Fitting a two-helix minibinder to a MarR family protein

The surface covered by this binder, on a MarR family protein from Paraoerskovia marina, is mostly helical and rich in phenylalanine and leucine, with charged residues scattered among them. The 66-residue minibinder laid two helices against it, joined by a short loop.

Target sequence: MSAILVRQKFQTSVKVVKEAEIAPGVSRFVEDTGLLLEEAGFTRTGGRLVGWLLACDPPEQSAQDLSEALEASAGGISTTLRALQRGGFVERTARSGDRRAYYRVSPTAWEAMEGDQLRFVTSFRALLDDCLTADDAPVDLARLHRARQFFAFLEREIPQLWERFIQEEGASSP

Starting binder: DERERERERRRRARRELRVLYNMLFRGFQKRFAEALRNGTEDLDDIFDRFLDLLRRIREIVERFAQ

Predicted structure:
Amino acid sequence: MSAILVRQKFQTSVKVVKEAEIAPGVSRFVEDTGLLLEEAGFTRTGGRLVGWLLACDPPEQSAQDLSEALEASAGGISTTLRALQRGGFVERTARSGDRRAYYRVSPTAWEAMEGDQLRFVTSFRALLDDCLTADDAPVDLARLHRARQFFAFLEREIPQLWERFIQEEGASSP
Amino acid sequence: DERERERERRRRARRELRVLYNMLFRGFQKRFAEALRNGTEDLDDIFDRFLDLLRRIREIVERFAQ
């Protein structure tokens, strides 16, 4: 490792310390989020972009800000933003006196998504209960029972996950 | 007043971190629907993968929120 490279890494670390409340864990959070969301079926850039928007200050970022922060091409950022907007995860905002588009995590769409999720889980668990309690002997009882156990688990855990990680401050407090 | 602003920033950050959970659920829904349609995928693998992702996102968020 050359002395020049070591000095450059040190100088970057010093700049990060000047913005300490954002920087020490931010790069790791962005990369970890990118990897995990890629495993969930999103693009790596999509996951990194959402991770950055969650951690950045200010919370609104232009496409140029995102391209620079993520070291990604303008075209890649544009395509990714469009996909995330279609999914309801990111929204476009405007700034007074600035003609550029800005983007942030959508702060209001999640309540509808969570309601849809719980309805999906509850309805499918109930369907499996009906299948399992029918009078006749089931052909593939083990597979149905395993699926029913999983959806019952989700039904219990989803509200608790929201409560433990993500307080429902906006839903219950002013 | 300073404490109230800090509480509001933390509340906002926690609300916005929910997007990660919602994205994971979207991925699970798509995989599960595809498996039902095709009948070719092991449901246990889909379930176990989703649970693993939920555990790992919780760890990532907890580390970030410290």

All structures and binding changes described here were computed, and none was observed in an experiment. Each design added mutations to the parent, the best binder up to that point. Mutated positions always belong to the binder.

The first design, R15N with Q29H and L51M, scored far below the parent. Arg15 had rested on the target's Trp110, Gln29 on its Phe120, and Leu51 on its Phe150 and Phe153. The variant could not be placed reliably, so the cause remained unclear.

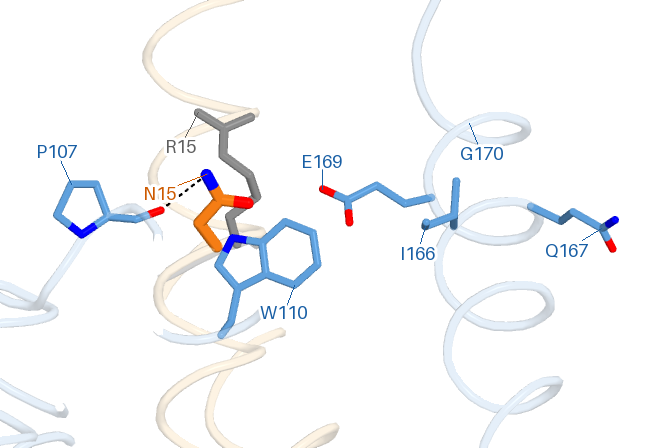
R15N near target Trp110 and Ile166, with the old side chain gray, the new one orange and target residues blue. These views use one predicted model apiece and draw its polar contacts as dashes; the text follows the consensus of the predictions, so the two can differ.

With N22K, F47V and L53G, predicted binding was much weaker. Lys22 traded asparagine's hydrogen bond to target Gln117 for one to the backbone of target Ala109. Val47 reached only Phe150 on the target, and Gly53 gave up leucine's packing against target Leu36 and Ala40. Lost hydrophobic contact probably contributed.

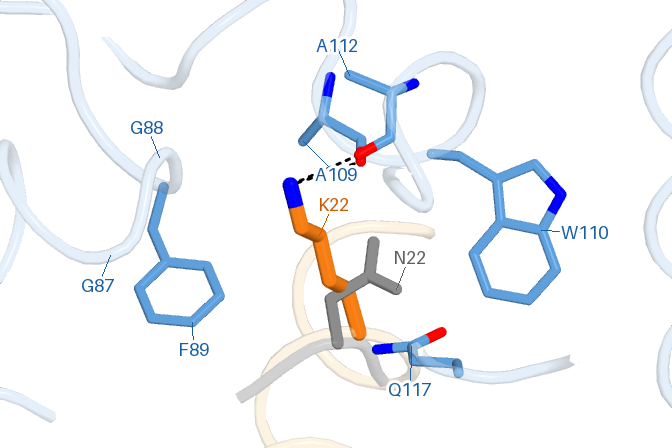
N22K among target Phe89, Ala109 and Gln117.

F47I alone scored level with the parent. Isoleucine kept contact with target Ala147 and Phe150 while losing Phe151, suggesting that an aromatic ring was optional here.

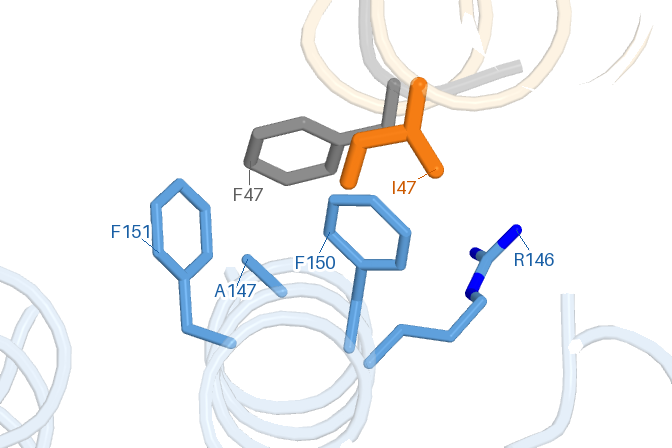
F47I beside target Ala147, Phe150 and Phe151.

Combining F25L, D44N and R56K gave a poorer predicted binder. Leu25 no longer reached target Phe120 and Val121, and Asn44 reduced a salt bridge with target Arg146 to a hydrogen bond. Either loss could have mattered, whereas Lys56 preserved the charge pairing with target Glu39.

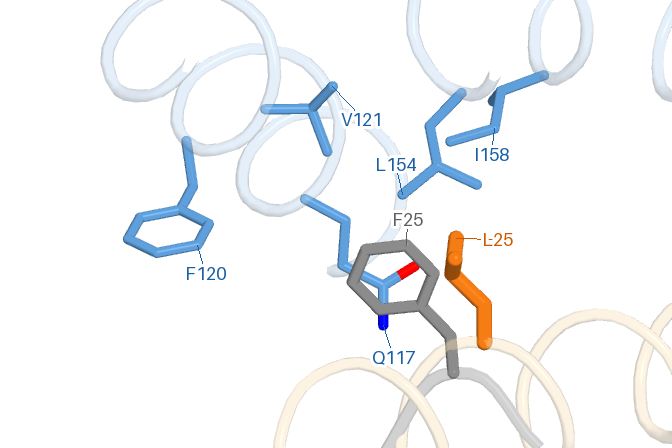
F25L with target Gln117, Phe120, Val121 and Ile158.

The design carrying M23K, F47L and F64L scored far below the parent and had no dependable bound structure. Met23 had sat among target Leu37, Phe42, Val50 and Phe89, where burying a charged lysine would probably be costly. Both replaced phenylalanines had also made hydrophobic contacts, so the blame could not be assigned.

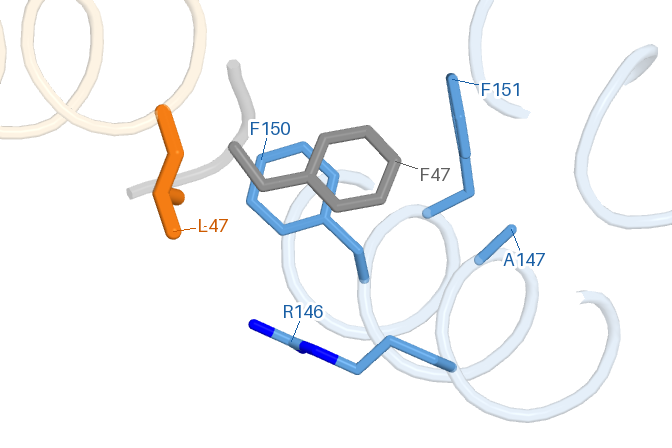
F47L, laid onto the parent's pose, near target Phe150 and Phe151.

L43Y left predicted binding about the same. Leucine had leaned on target Arg143, while tyrosine only grazed target Ala147, so the original contact seemed dispensable.

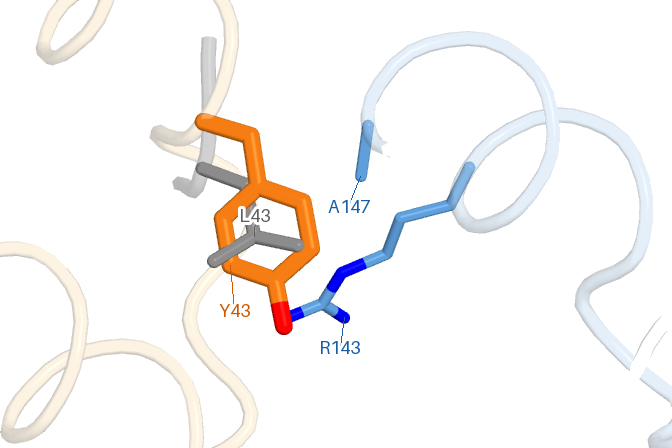
L43Y near target Arg143 and Ala147.

R14K, R26H and E41A together also scored alongside the parent. Lys14 largely withdrew from target Ile166. His26 stayed against target Phe42 and Phe89 but lost the hydrogen bond to the Gly87 backbone, while the binder's Ala41 backbone gained one to target Arg143. These changes may have been minor or may have cancelled.

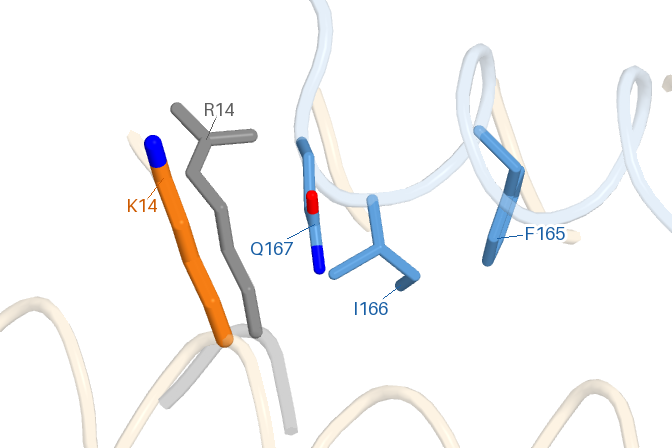
R14K beside target Ile166 and Gln167.

L51P produced a better predicted binder and became the parent. Proline kept contact with target Phe150 and let go of Phe153. On the binder's other helix, Tyr21 gained a hydrogen bond to target Gln117, and binder Glu16 moved from target Arg104 and Val105 to Phe29 and Leu54. Proline usually disrupts or bends a helix, so it may have adjusted how the binder sat. The local contacts alone did not explain the gain.

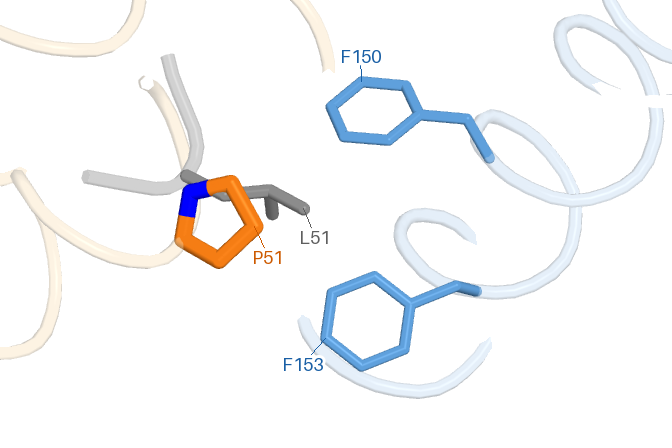
L51P next to target Phe150 and Phe153.

Adding R26Y, F32L and F47I made predicted binding much weaker. Tyr26 lost the hydrogen bond to target Gly87, Leu32 shifted from target Phe120 and Phe124 toward Phe150, and Ile47 lost target Ala147. Binder Glu16 also returned to its earlier partners. F47I had been harmless before, so the tyrosine, the combination or the new proline background may have been responsible.

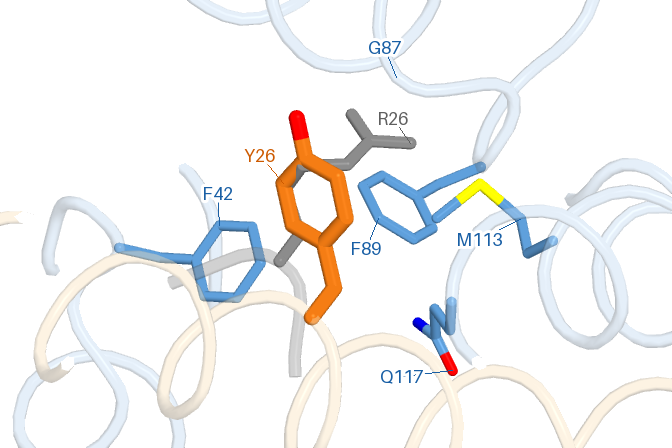
R26Y among target Phe42, Gly87 and Phe89.

F32L with I57A and R58V scored above the parent, and all three were carried forward with L51P. This time Leu32 retained target Phe120, Phe124 and Phe151. Ala57 mostly released target Leu36, which binder Leu24 now contacted. Val58 made no lasting contact but removed a positive charge near target Arg164. Relief of that repulsion was a plausible explanation, though it was never tested alone.

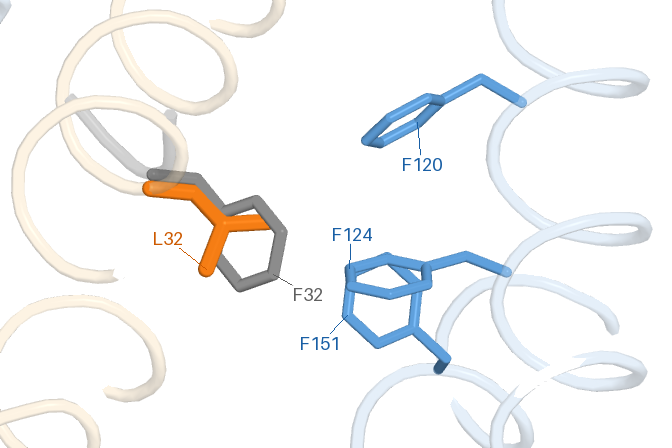
F32L with target Phe120, Phe124 and Phe151.

A much poorer predicted binder came from R11K, F50S and I60H. Lys11 only brushed the target, but Ser50 gave up phenylalanine's contact with target Leu154. His60 gained a hydrogen bond to target Thr33 and lost Leu36. Polar groups apparently made poor replacements for hydrophobic packing at one or both sites.

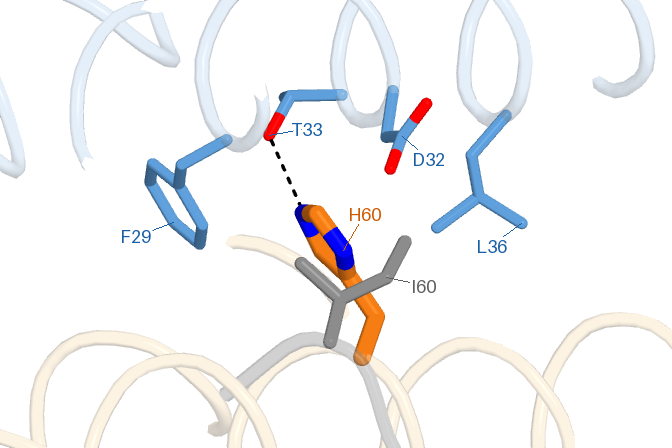
I60H beside target Phe29, Asp32, Thr33 and Leu36.

Predicted binding was weaker with L20I, F28S and L53Y. Ile20 still met target Leu54, and Tyr53 kept its neighbours while adding a hydrogen bond to the backbone of target Glu39. The likeliest cost was Ser28, which abandoned phenylalanine's place against target Phe150, Phe151 and Leu154.

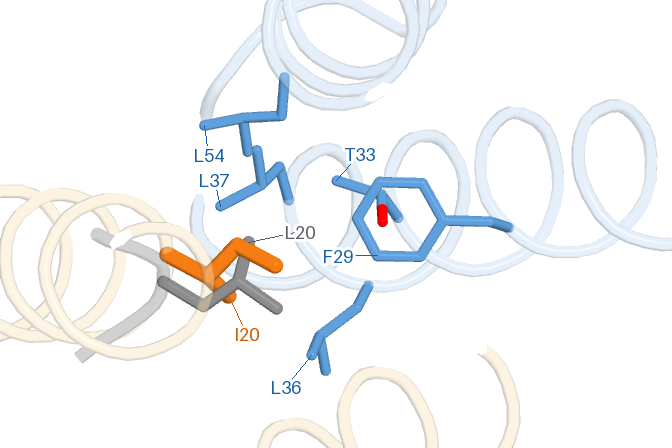
L20I among target Phe29, Thr33, Leu37 and Leu54.

R18N, Q29L and G39N scored below the parent. Asn18 formed a hydrogen bond to the backbone of target Trp110 but lost arginine's salt bridge to target Glu114. Leu29 left target Phe120, and Asn39 in the loop hardly reached the target. Binder Tyr21 also lost its bond to target Gln117, so several losses may have added up.

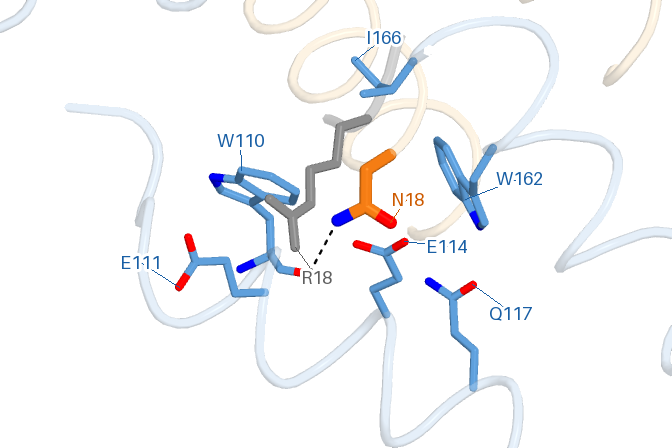
R18N near target Trp110, Glu114 and Trp162.

L32V made no appreciable difference to predicted binding. The shorter valine lost target Phe120 but held Phe124 and Phe151, which appeared sufficient.

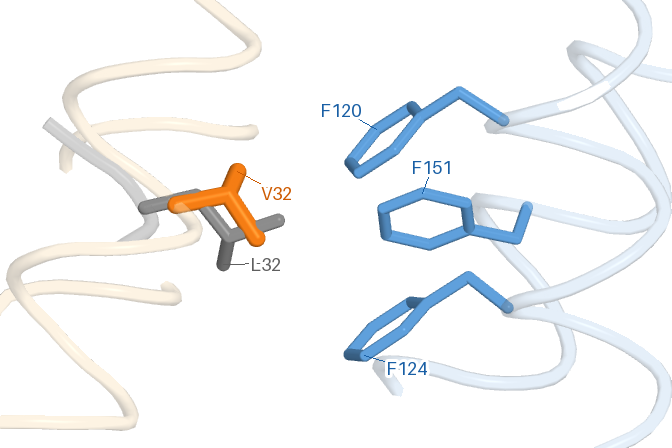
L32V facing target Phe120, Phe124 and Phe151.

The reversion L32F scored about even with the parent. Phenylalanine met the same target rings as leucine. This suggested that the earlier gain had come from I57A, R58V or both, with position 32 accepting hydrophobic side chains of several sizes.

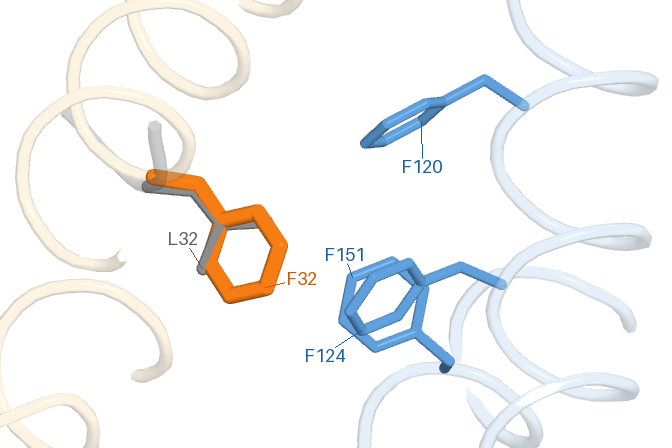
L32F facing target Phe120, Phe124 and Phe151.

With L24F, F25L and L54I, the design was a far poorer predicted binder, and it shifted on the target. Phe24 met target Ala40 in place of Leu36, Leu25 retained only target Gln117, and binder Ile54 lost an already faint contact. Extra bulk at 24 beside reduced bulk at 25 may have spoiled the first helix's fit.

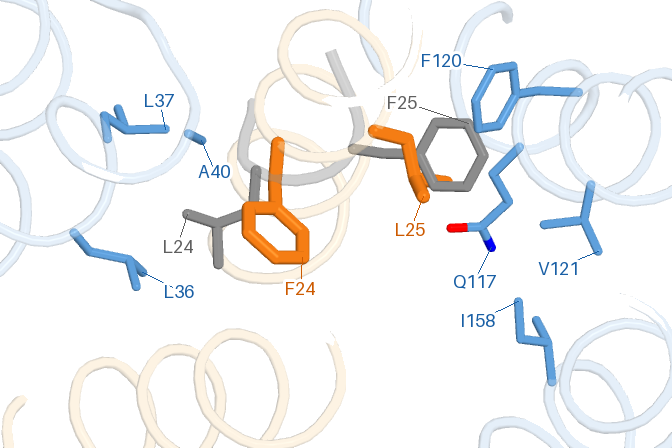
F25L and L24F with target Leu36, Ala40, Gln117 and Phe120.

Predicted binding held steady after Y21H, T40Q and R63Q. His21 lost the hydrogen bond to target Gln117 but lay against Leu161 and Trp162, while binder position 40 stayed out of contact. Gln63 removed both a salt bridge to target Asp32 and a repulsion from target Arg28, possibly an even trade.

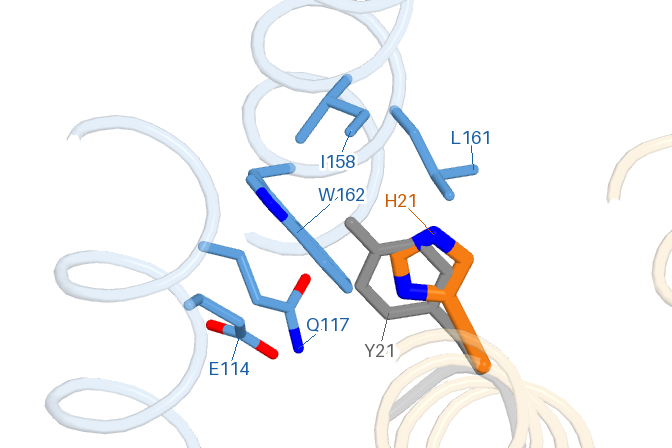
Y21H near target Gln117, Leu161 and Trp162.

L24F, R56F and I60M scored far below the parent, with no trustworthy placement on the target. All three original side chains had touched target Leu36, and Arg56 had paired with target Glu39. Crowding and a lost salt bridge were possible causes.

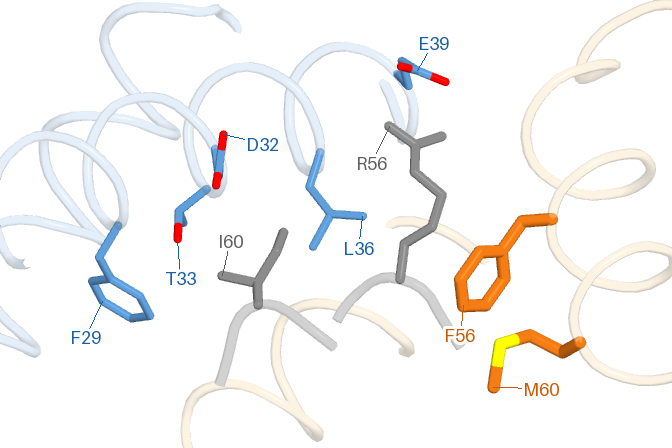
I60M and R56F, laid onto the parent's pose, near target Phe29, Leu36 and Glu39.

R18D, F25M and F50W weakened predicted binding and moved the binder. Asp18 put a negative charge beside target Glu114, turning attraction into repulsion. Met25 left phenylalanine's partners for target Leu154, while Trp50 left that residue for target Ala40 and Phe150. Any of these could have contributed.

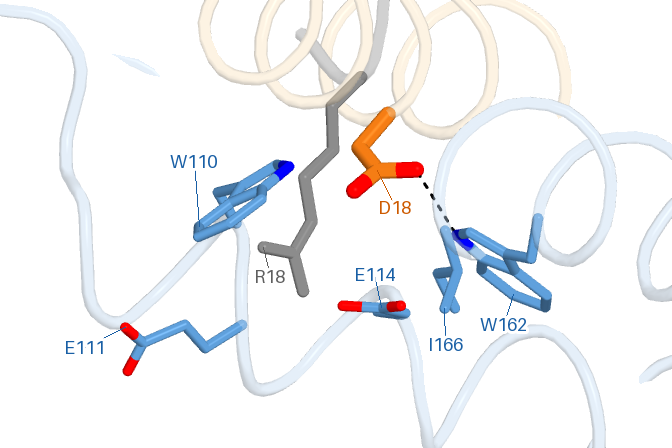
R18D beside target Trp110, Glu114 and Trp162.

The best design overall carried F32L, L51P, I57A and R58V. It was a far better predicted binder than the starting sequence, and its interface was modelled with confidence.

Final binder: DERERERERRRRARRELRVLYNMLFRGFQKRLAEALRNGTEDLDDIFDRFPDLLRRAVEIVERFAQ

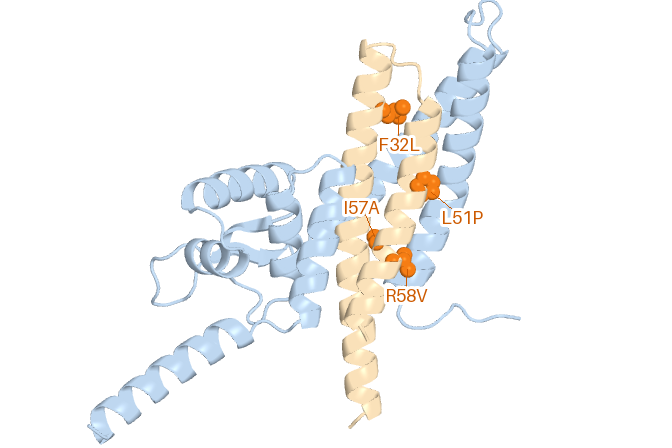
The final complex, with the target pale blue, the binder pale orange and side chains that differ from the start as orange spheres.

Taken together, the predictions favored a broad hydrophobic face built from both helices. On the binder's first helix, that meant methionine at 23 against target Leu37, Phe42, Val50 and Phe89, phenylalanine at 25 against target Phe120, Val121 and Ile158, and phenylalanine at 28 against target Phe150, Phe151 and Leu154. On the second, they favored keeping Phe50, Leu53, Ile60 and Phe64 nonpolar and substantial. Most of this evidence came from combined mutations. Single mutations showed that position 32 accepted valine, leucine or phenylalanine, that 47 accepted isoleucine in the starting binder, and that proline was preferred to leucine at 51.

Around that face, the predictions favored matched charges: binder Arg18 opposite target Glu114, binder Asp44 opposite target Arg146, a positive residue at 56 opposite target Glu39, and a neutral one at 58, where arginine had approached target Arg164. They disfavored designs that put small or polar side chains into the hydrophobic face, replaced binder Phe25, enlarged binder Leu24 to phenylalanine or removed the positive charge at position 18.